# A minibinder against a bacterial SiaC family protein

The target, a bacterial SiaC family regulatory phosphoprotein domain-containing protein: MAKNTIFVLNTEKAMEIIRVEKTNNTPSIFIDEANMFCSIKGASFPEDAYPVYQHVLDWLGRVKEKLSSKLVIEFDYDFLNSISHKKVWQILDELKSMHNDGKDVSVVWYYLENDEDIMEAGEDLAELMNIPFKLIAKEV

The starting binder, 89 residues long: MSELERFIRENFPKDAAERILAILKDFLKEIDKDPERYKEIKEKLIKLLDEMKEEIKGKSEEEKREISYEYLSKLFELRREVRRIRRAQ

The site is almost entirely helical. One stretch of the target presents Ser82, His85, Lys86, Trp89, Gln90, Asp93 and Lys96. Another offers the acids Glu116, Asp117, Glu120 and Asp124, along with nonpolar Ala121, Leu125, Leu128 and Met129. The starting binder lays its fourth helix across this surface, with its second helix alongside.

All structures here are computed, and so is every verdict on whether binding rises, falls or stays level; none is measured. Each variant is built on the incumbent, the best design so far, and compared with it.

## R19M

Binder Arg19, on the second helix, sits near the like charge of target Lys96. Carrying R19M, the binder forms a predicted interaction that roughly matches the incumbent's. Methionine removes the charge and rests against target Trp89 and Leu128, but to no clear advantage, so the swap is left behind.

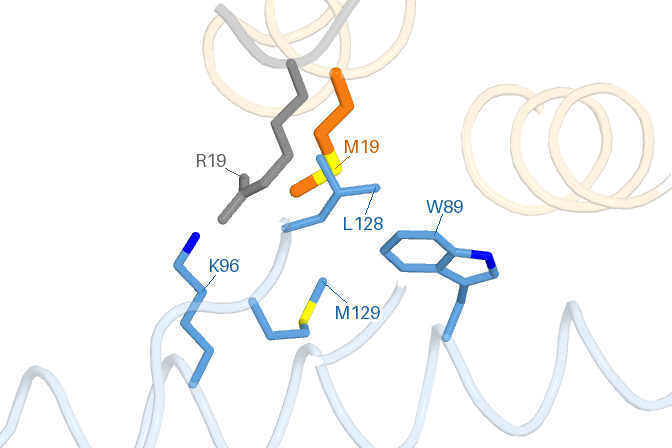
R19M near target Trp89, Lys96, Leu128 and Met129, with the old side chain gray, the new one orange and target residues blue. Dashes in these pictures mark polar contacts in a single prediction; the discussion ignores those that don't recur across predictions.

## L72F and R79E

On the binder's fourth helix, Leu72 leans on target Trp89, and Arg79 forms salt bridges with target Asp124 and Glu127. With L72F and R79E, the binder is predicted to bind less tightly. The variant has no reliable placement and is dropped. Glutamate may repel the target's acids, or phenylalanine may crowd the tryptophan.

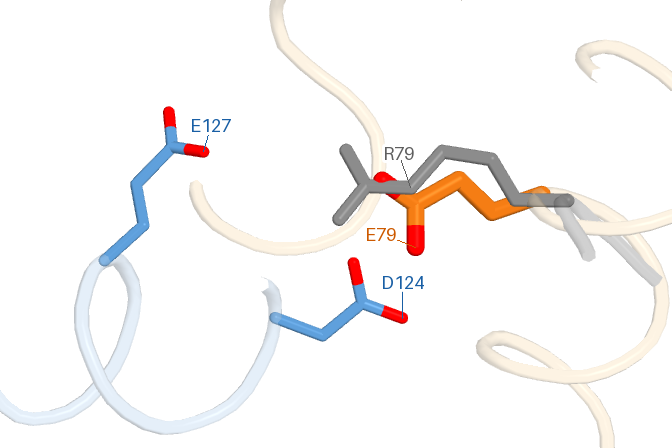
R79E with target Asp124 and Glu127.

## Y69L

Binder Tyr69, on the fourth helix, touches target Trp89 and Asp93 and hydrogen-bonds to the latter. Predicted binding with Y69L holds. Leucine keeps only the Trp89 contact, suggesting that the hydrogen bond contributes little in this design. Tyrosine stays.

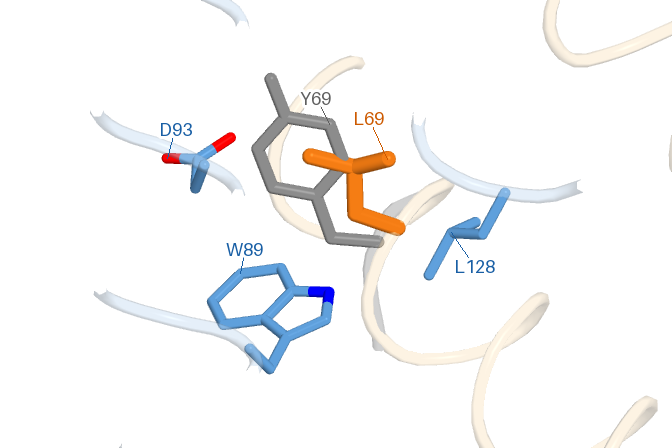
Y69L with target Trp89, Asp93 and Leu128, the old binder laid onto the new pose.

## F76Q

Binder Phe76, midway along the fourth helix, packs against target Trp89, Asp124 and Leu128. F76Q is likely a large improvement in computed binding, and the variant becomes the incumbent. Glutamine still touches Trp89 and now hydrogen-bonds to it. A slimmer, polar side chain probably suits this partly polar spot better than a ring. The gain comes despite lost salt bridges from binder Arg79 to target Glu127 and binder Arg80 to target Asp124.

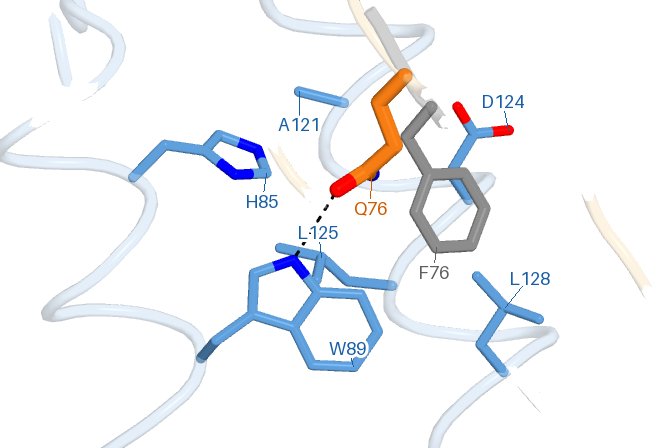
F76Q among target His85, Trp89, Ala121, Asp124, Leu125 and Leu128.

## A22L and R83K

Binder Ala22, on the second helix, grazes target Leu128, while binder Arg83, on the fourth, pairs with target Glu120 and Asp124. Carrying A22L and R83K, the binder forms a weaker modelled interaction than the incumbent, and neither swap is kept. Leucine reaches target Glu127 and Leu128, but lysine retains only the Asp124 bridge. Arginine's broad guanidinium may span neighbouring acids better, though the leucine could also be responsible.

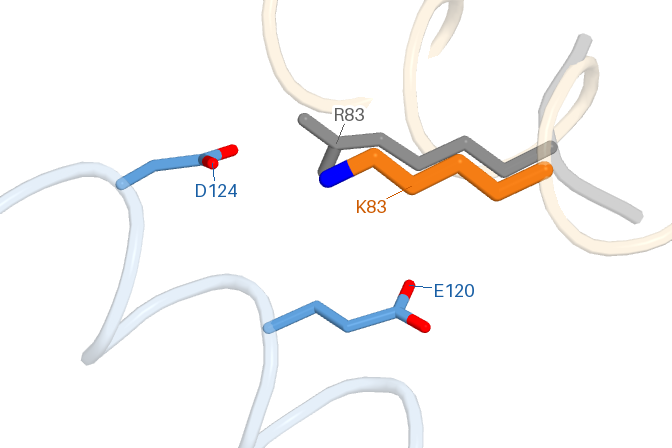
R83K with target Glu120 and Asp124.

## I23P and E66M

Binder Ile23, on the second helix, rests on target Leu128, and binder Glu66, on the fourth, hydrogen-bonds to target Gln90. With I23P and E66M, the binder is expected to bind far less tightly. No dependable pose emerges, and both are discarded. Proline may disrupt its helix, while methionine is a poor substitute for a polar partner.

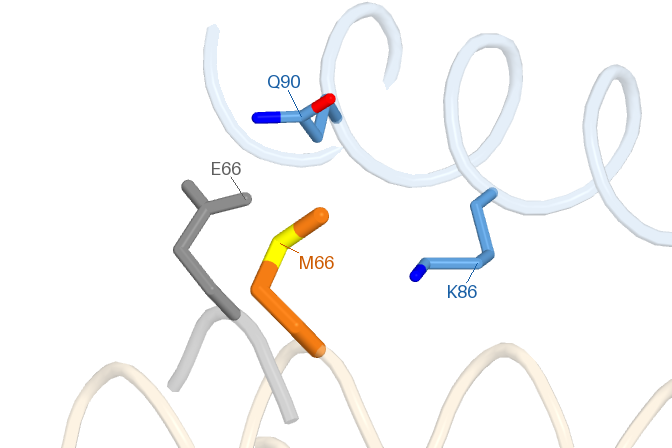
E66M with target Lys86 and Gln90.

## R65I

Binder Arg65, early in the fourth helix, forms a salt bridge with target Asp93. Predicted binding with R65I worsens, so arginine stays. Isoleucine makes no lasting contact with the target. Losing the charge pair probably outweighs the new packing of binder Gln76 on target His85 and binder Arg83 on target Glu120.

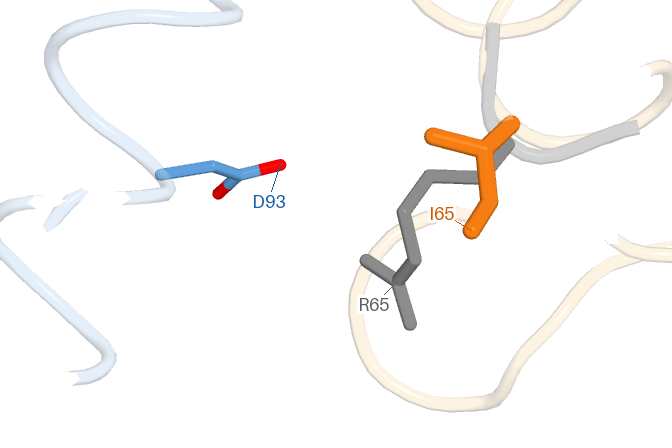
R65I with target Asp93.

## E66K and E77N

Binder Glu66 hydrogen-bonds to target Gln90, and binder Glu77, further along the helix, just brushes target Ser82. Together, E66K and E77N are likely a large setback for computed binding. The variant cannot be placed with confidence and is set aside. Both swaps remove an acid, and the new lysine may repel nearby target Lys86.

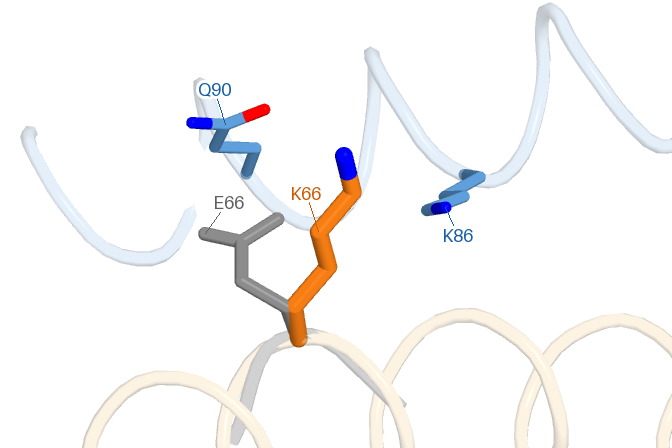
E66K with target Lys86 and Gln90, the variant laid onto the earlier design's pose.

## E66H, Y69V and R83E

Besides binder Glu66 and its bond to target Gln90, these swaps affect binder Tyr69, now against target Lys86, Trp89, Gln90 and Asp93, and binder Arg83, paired with target Glu120 and Asp124. Carrying E66H, Y69V and R83E, the binder forms a far weaker predicted interaction, and the incumbent stands. The pose is uncertain. An acid facing acids is an obvious suspect, but lost packing or the change at position 66 could matter too.

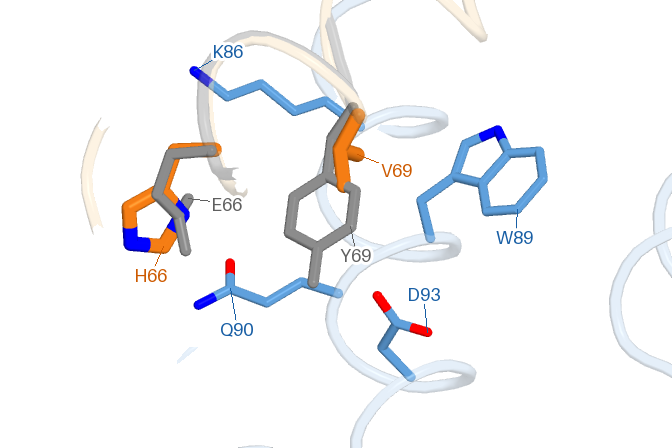
Y69V and E66H with target Lys86, Trp89, Gln90 and Asp93, the variant laid onto the earlier design's pose.

## L72G

Binder Leu72 lies against target Trp89. With L72G, the binder is predicted to bind much less tightly, and the variant, lacking a trustworthy pose, is dropped. Glycine removes the side chain and tends to loosen a helix, costs that this particular design apparently cannot absorb.

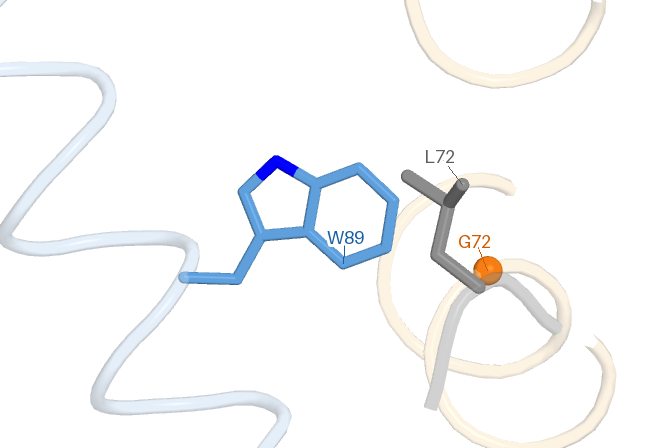
L72G with target Trp89.

## R19Q, I23L and S73A

In the incumbent, binder Arg19 touches target Trp89 and Met129 and pairs with Asp93, while binder Ile23 meets target Leu128. Binder Ser73, on the fourth helix, touches target His85 and hydrogen-bonds to the Lys86 backbone. Predicted binding with R19Q, I23L and S73A improves, and all three are carried forward.

Gln19 keeps the Trp89 contact and hydrogen-bonds to the backbone of target Leu128; Leu23 and Ala73 preserve their predecessors' packing. Binder Gln76 gains contact with target His85 and a bond to the Ala121 backbone, and binder Glu77 settles against target Ser82, although binder Tyr69 leaves target Lys86. The helices may simply seat better, but no single swap can claim the credit.

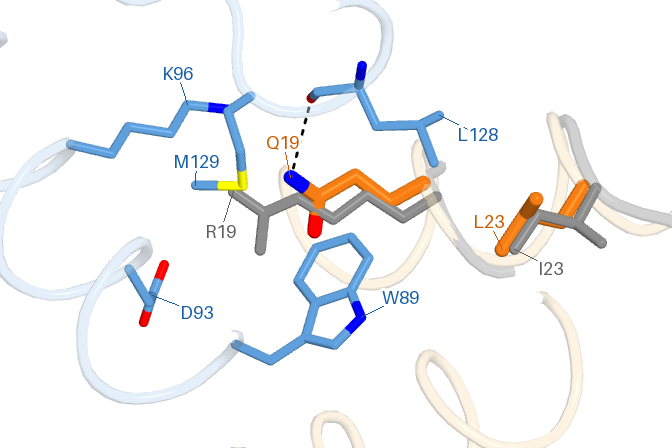
R19Q and I23L with target Trp89, Asp93, Lys96, Leu128 and Met129.

## R87P

Binder Arg87, near the end of the fourth helix, packs against target Glu116 and forms salt bridges with it and Glu120. R87P is likely a major setback for modelled binding and is not kept. Proline holds no stable target contact, and binder Arg79 loses a regained bridge to target Glu127. Lost charge pairing and a distorted helix could both contribute.

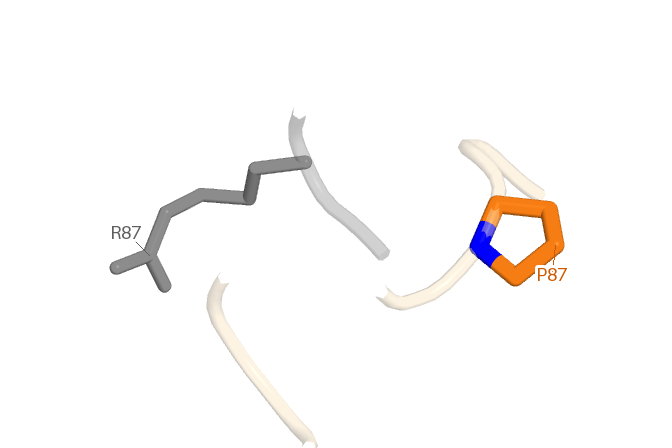
R87P, the old binder laid onto the new pose, with no target residue close enough to draw.

## A22V

Binder Ala22 only skims target Leu128. Carrying A22V, the binder forms a computed interaction about equal to the incumbent's. Valine packs more fully against Leu128, but extra bulk here seems to buy little, and alanine remains.

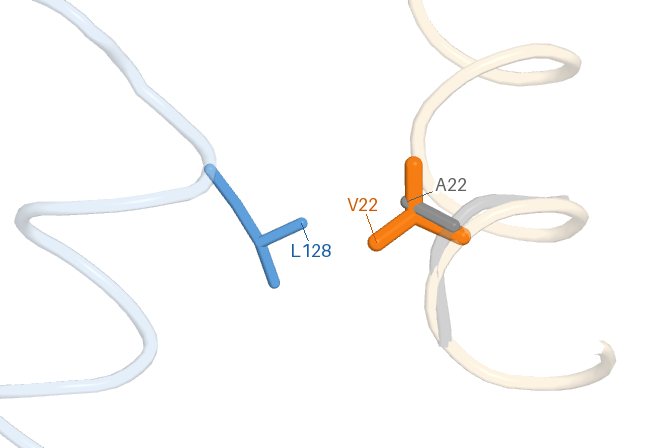
A22V with target Leu128.

## R79N

Binder Arg79 forms salt bridges with target Asp124 and Glu127. With R79N, the binder is predicted to bind more tightly, making this variant the incumbent. Asparagine has no persistent target contact, so the contacts do not explain the gain. Evidently a modelled salt bridge need not be an asset.

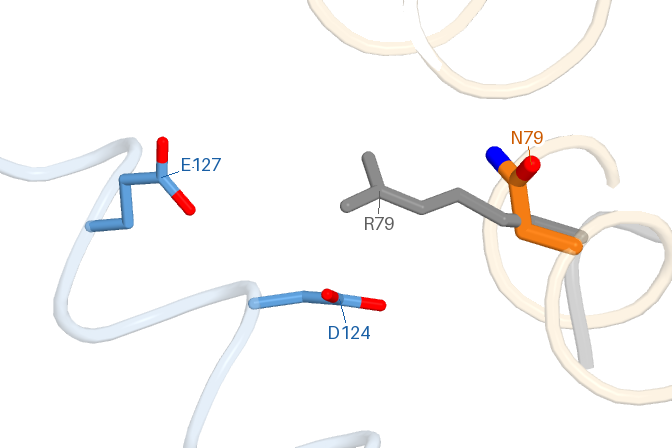
R79N with target Asp124 and Glu127.

## D34N

Binder Asp34 sits in a loop with no regular target contact. Predicted binding with D34N is essentially unchanged. Asparagine stays clear of the target too, which probably explains the tie, and the swap is not adopted.

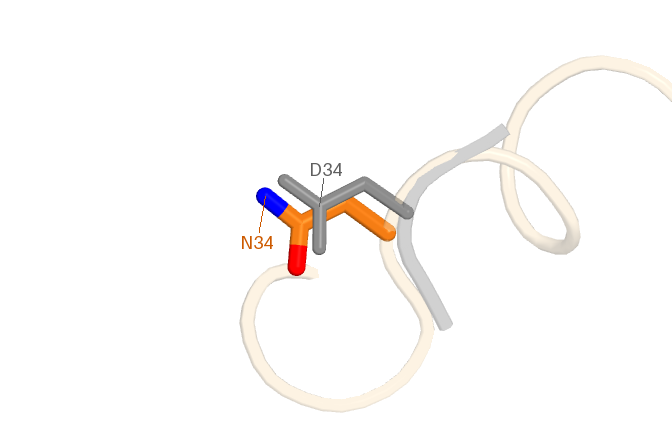
D34N, with no target residue close enough to draw.

## L72G and R80M

Binder Leu72 rests on target Trp89, and binder Arg80, on the same helix, lies against target Asp117 and Glu120. The combination of L72G and R80M is likely an improvement in computed binding, and both enter the incumbent.

Met80 packs against target Asp117 and nonpolar Ala121. Gly72 scarcely reaches Trp89, and binder Gln76 stops packing on that ring, but binder Leu23 and Ala73 now touch it. Binder Glu66 also recovers its bond to target Gln90. L72G alone fared badly earlier, so Met80, the swaps adopted in between, or both may allow this repacking.

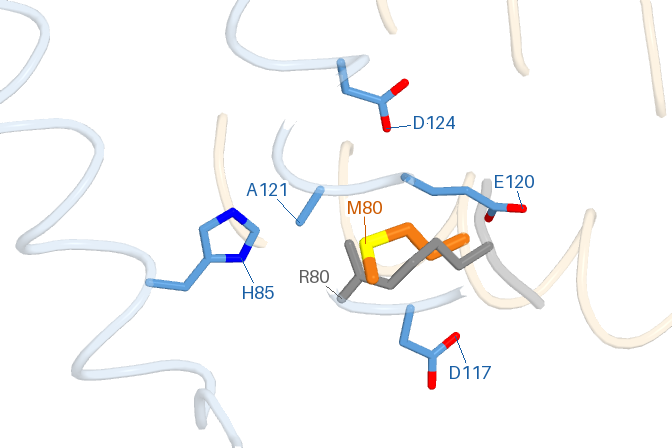
R80M with target His85, Asp117, Glu120, Ala121 and Asp124.

## Q76Y

Binder Gln76 now hydrogen-bonds to target His85, Trp89 and the Ala121 backbone, and packs against His85, Asp124 and Leu125. Carrying Q76Y, the binder forms a far weaker predicted interaction, so glutamine stays.

Tyrosine touches His85 and bonds to Asp124 but loses the original hydrogen bonds. Binder Gln19 trades the target's Leu128 backbone for Asp93, binder Arg65 loses its Asp93 bridge, and binder Tyr69 and Ala73 meet target Lys86. As with phenylalanine, a ring seems a poor fit here.

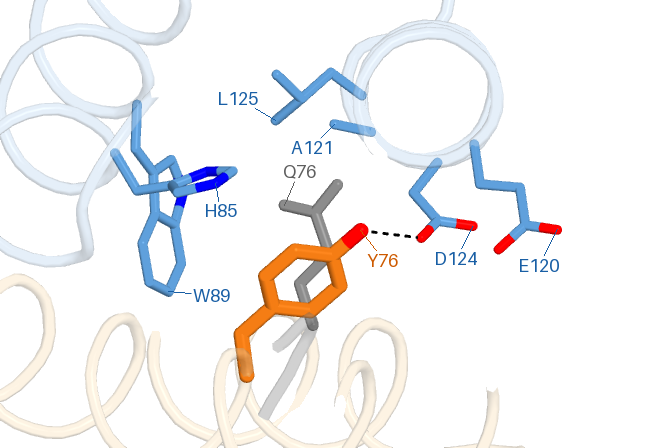
Q76Y among target His85, Trp89, Glu120, Ala121, Asp124 and Leu125.

## E66D and E77D

Binder Glu66 hydrogen-bonds to target Gln90, while binder Glu77 touches and bonds to target Ser82 and His85. With E66D and E77D, the binder is expected to bind about as tightly, and the glutamates remain. Asp66 switches to a salt bridge with target Lys86, and Asp77 keeps only the His85 bond. Binder Tyr69 and Met80 pick up target Lys86 and Glu120, respectively, so gains and losses may cancel.

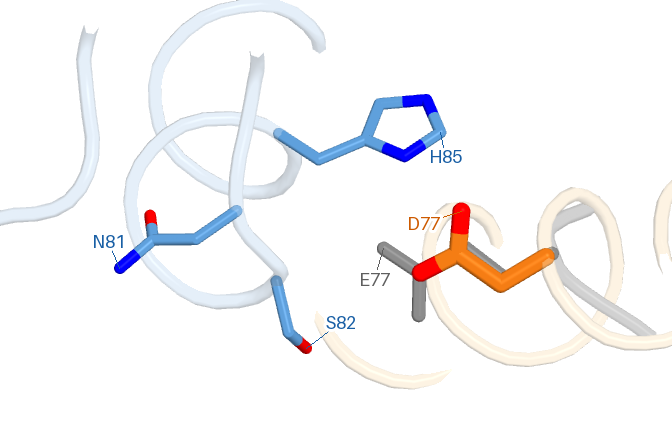
E77D with target Asn81, Ser82 and His85.

## The resulting design

The best design carries R19Q, I23L, L72G, S73A, F76Q, R79N and R80M. Its interface is modelled with confidence, and its predicted binding far exceeds that of the start.

Its sequence: MSELERFIRENFPKDAAEQILALLKDFLKEIDKDPERYKEIKEKLIKLLDEMKEEIKGKSEEEKREISYEYGAKLQELNMEVRRIRRAQ

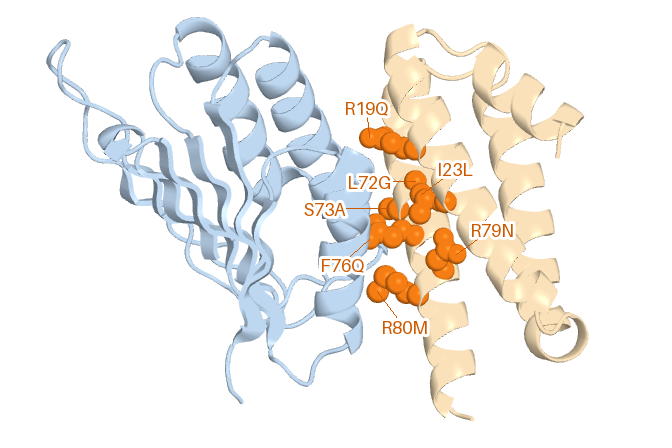
The final complex, with the target pale blue, the binder pale orange and side chains that differ from the start as orange spheres.

## What the target asks of a binder

The predictions most clearly favor glutamine at binder position 76, hydrogen-bonding to target His85, Trp89 and the Ala121 backbone; both aromatic residues tried there fare far worse. Around it, binder Gln19, Leu23, Tyr69 and Ala73 cover target Trp89, with the first two also meeting Leu128, while binder Met80 lies over target Ala121. Gly72 helps, or is tolerated, only in context.

At the ends of the interface, the predictions favor complementary charge: binder Arg65 opposite target Asp93, and binder Arg83 and Arg87 opposite target Glu116, Glu120 and Asp124. Binder Arg84 pairs with target Asp117 but is untested. Position 79 is an exception, preferring neutral asparagine to arginine. Acids appear to suit binder positions 66 and 77, facing the target's Ser82 to Gln90 stretch, though that evidence comes from combined swaps.

The models argue against rings at position 76, proline in the contacting helices and, more tentatively, acids facing the target's acidic helix. Extra nonpolar contact at binder positions 19 and 22 brings no predicted gain by itself.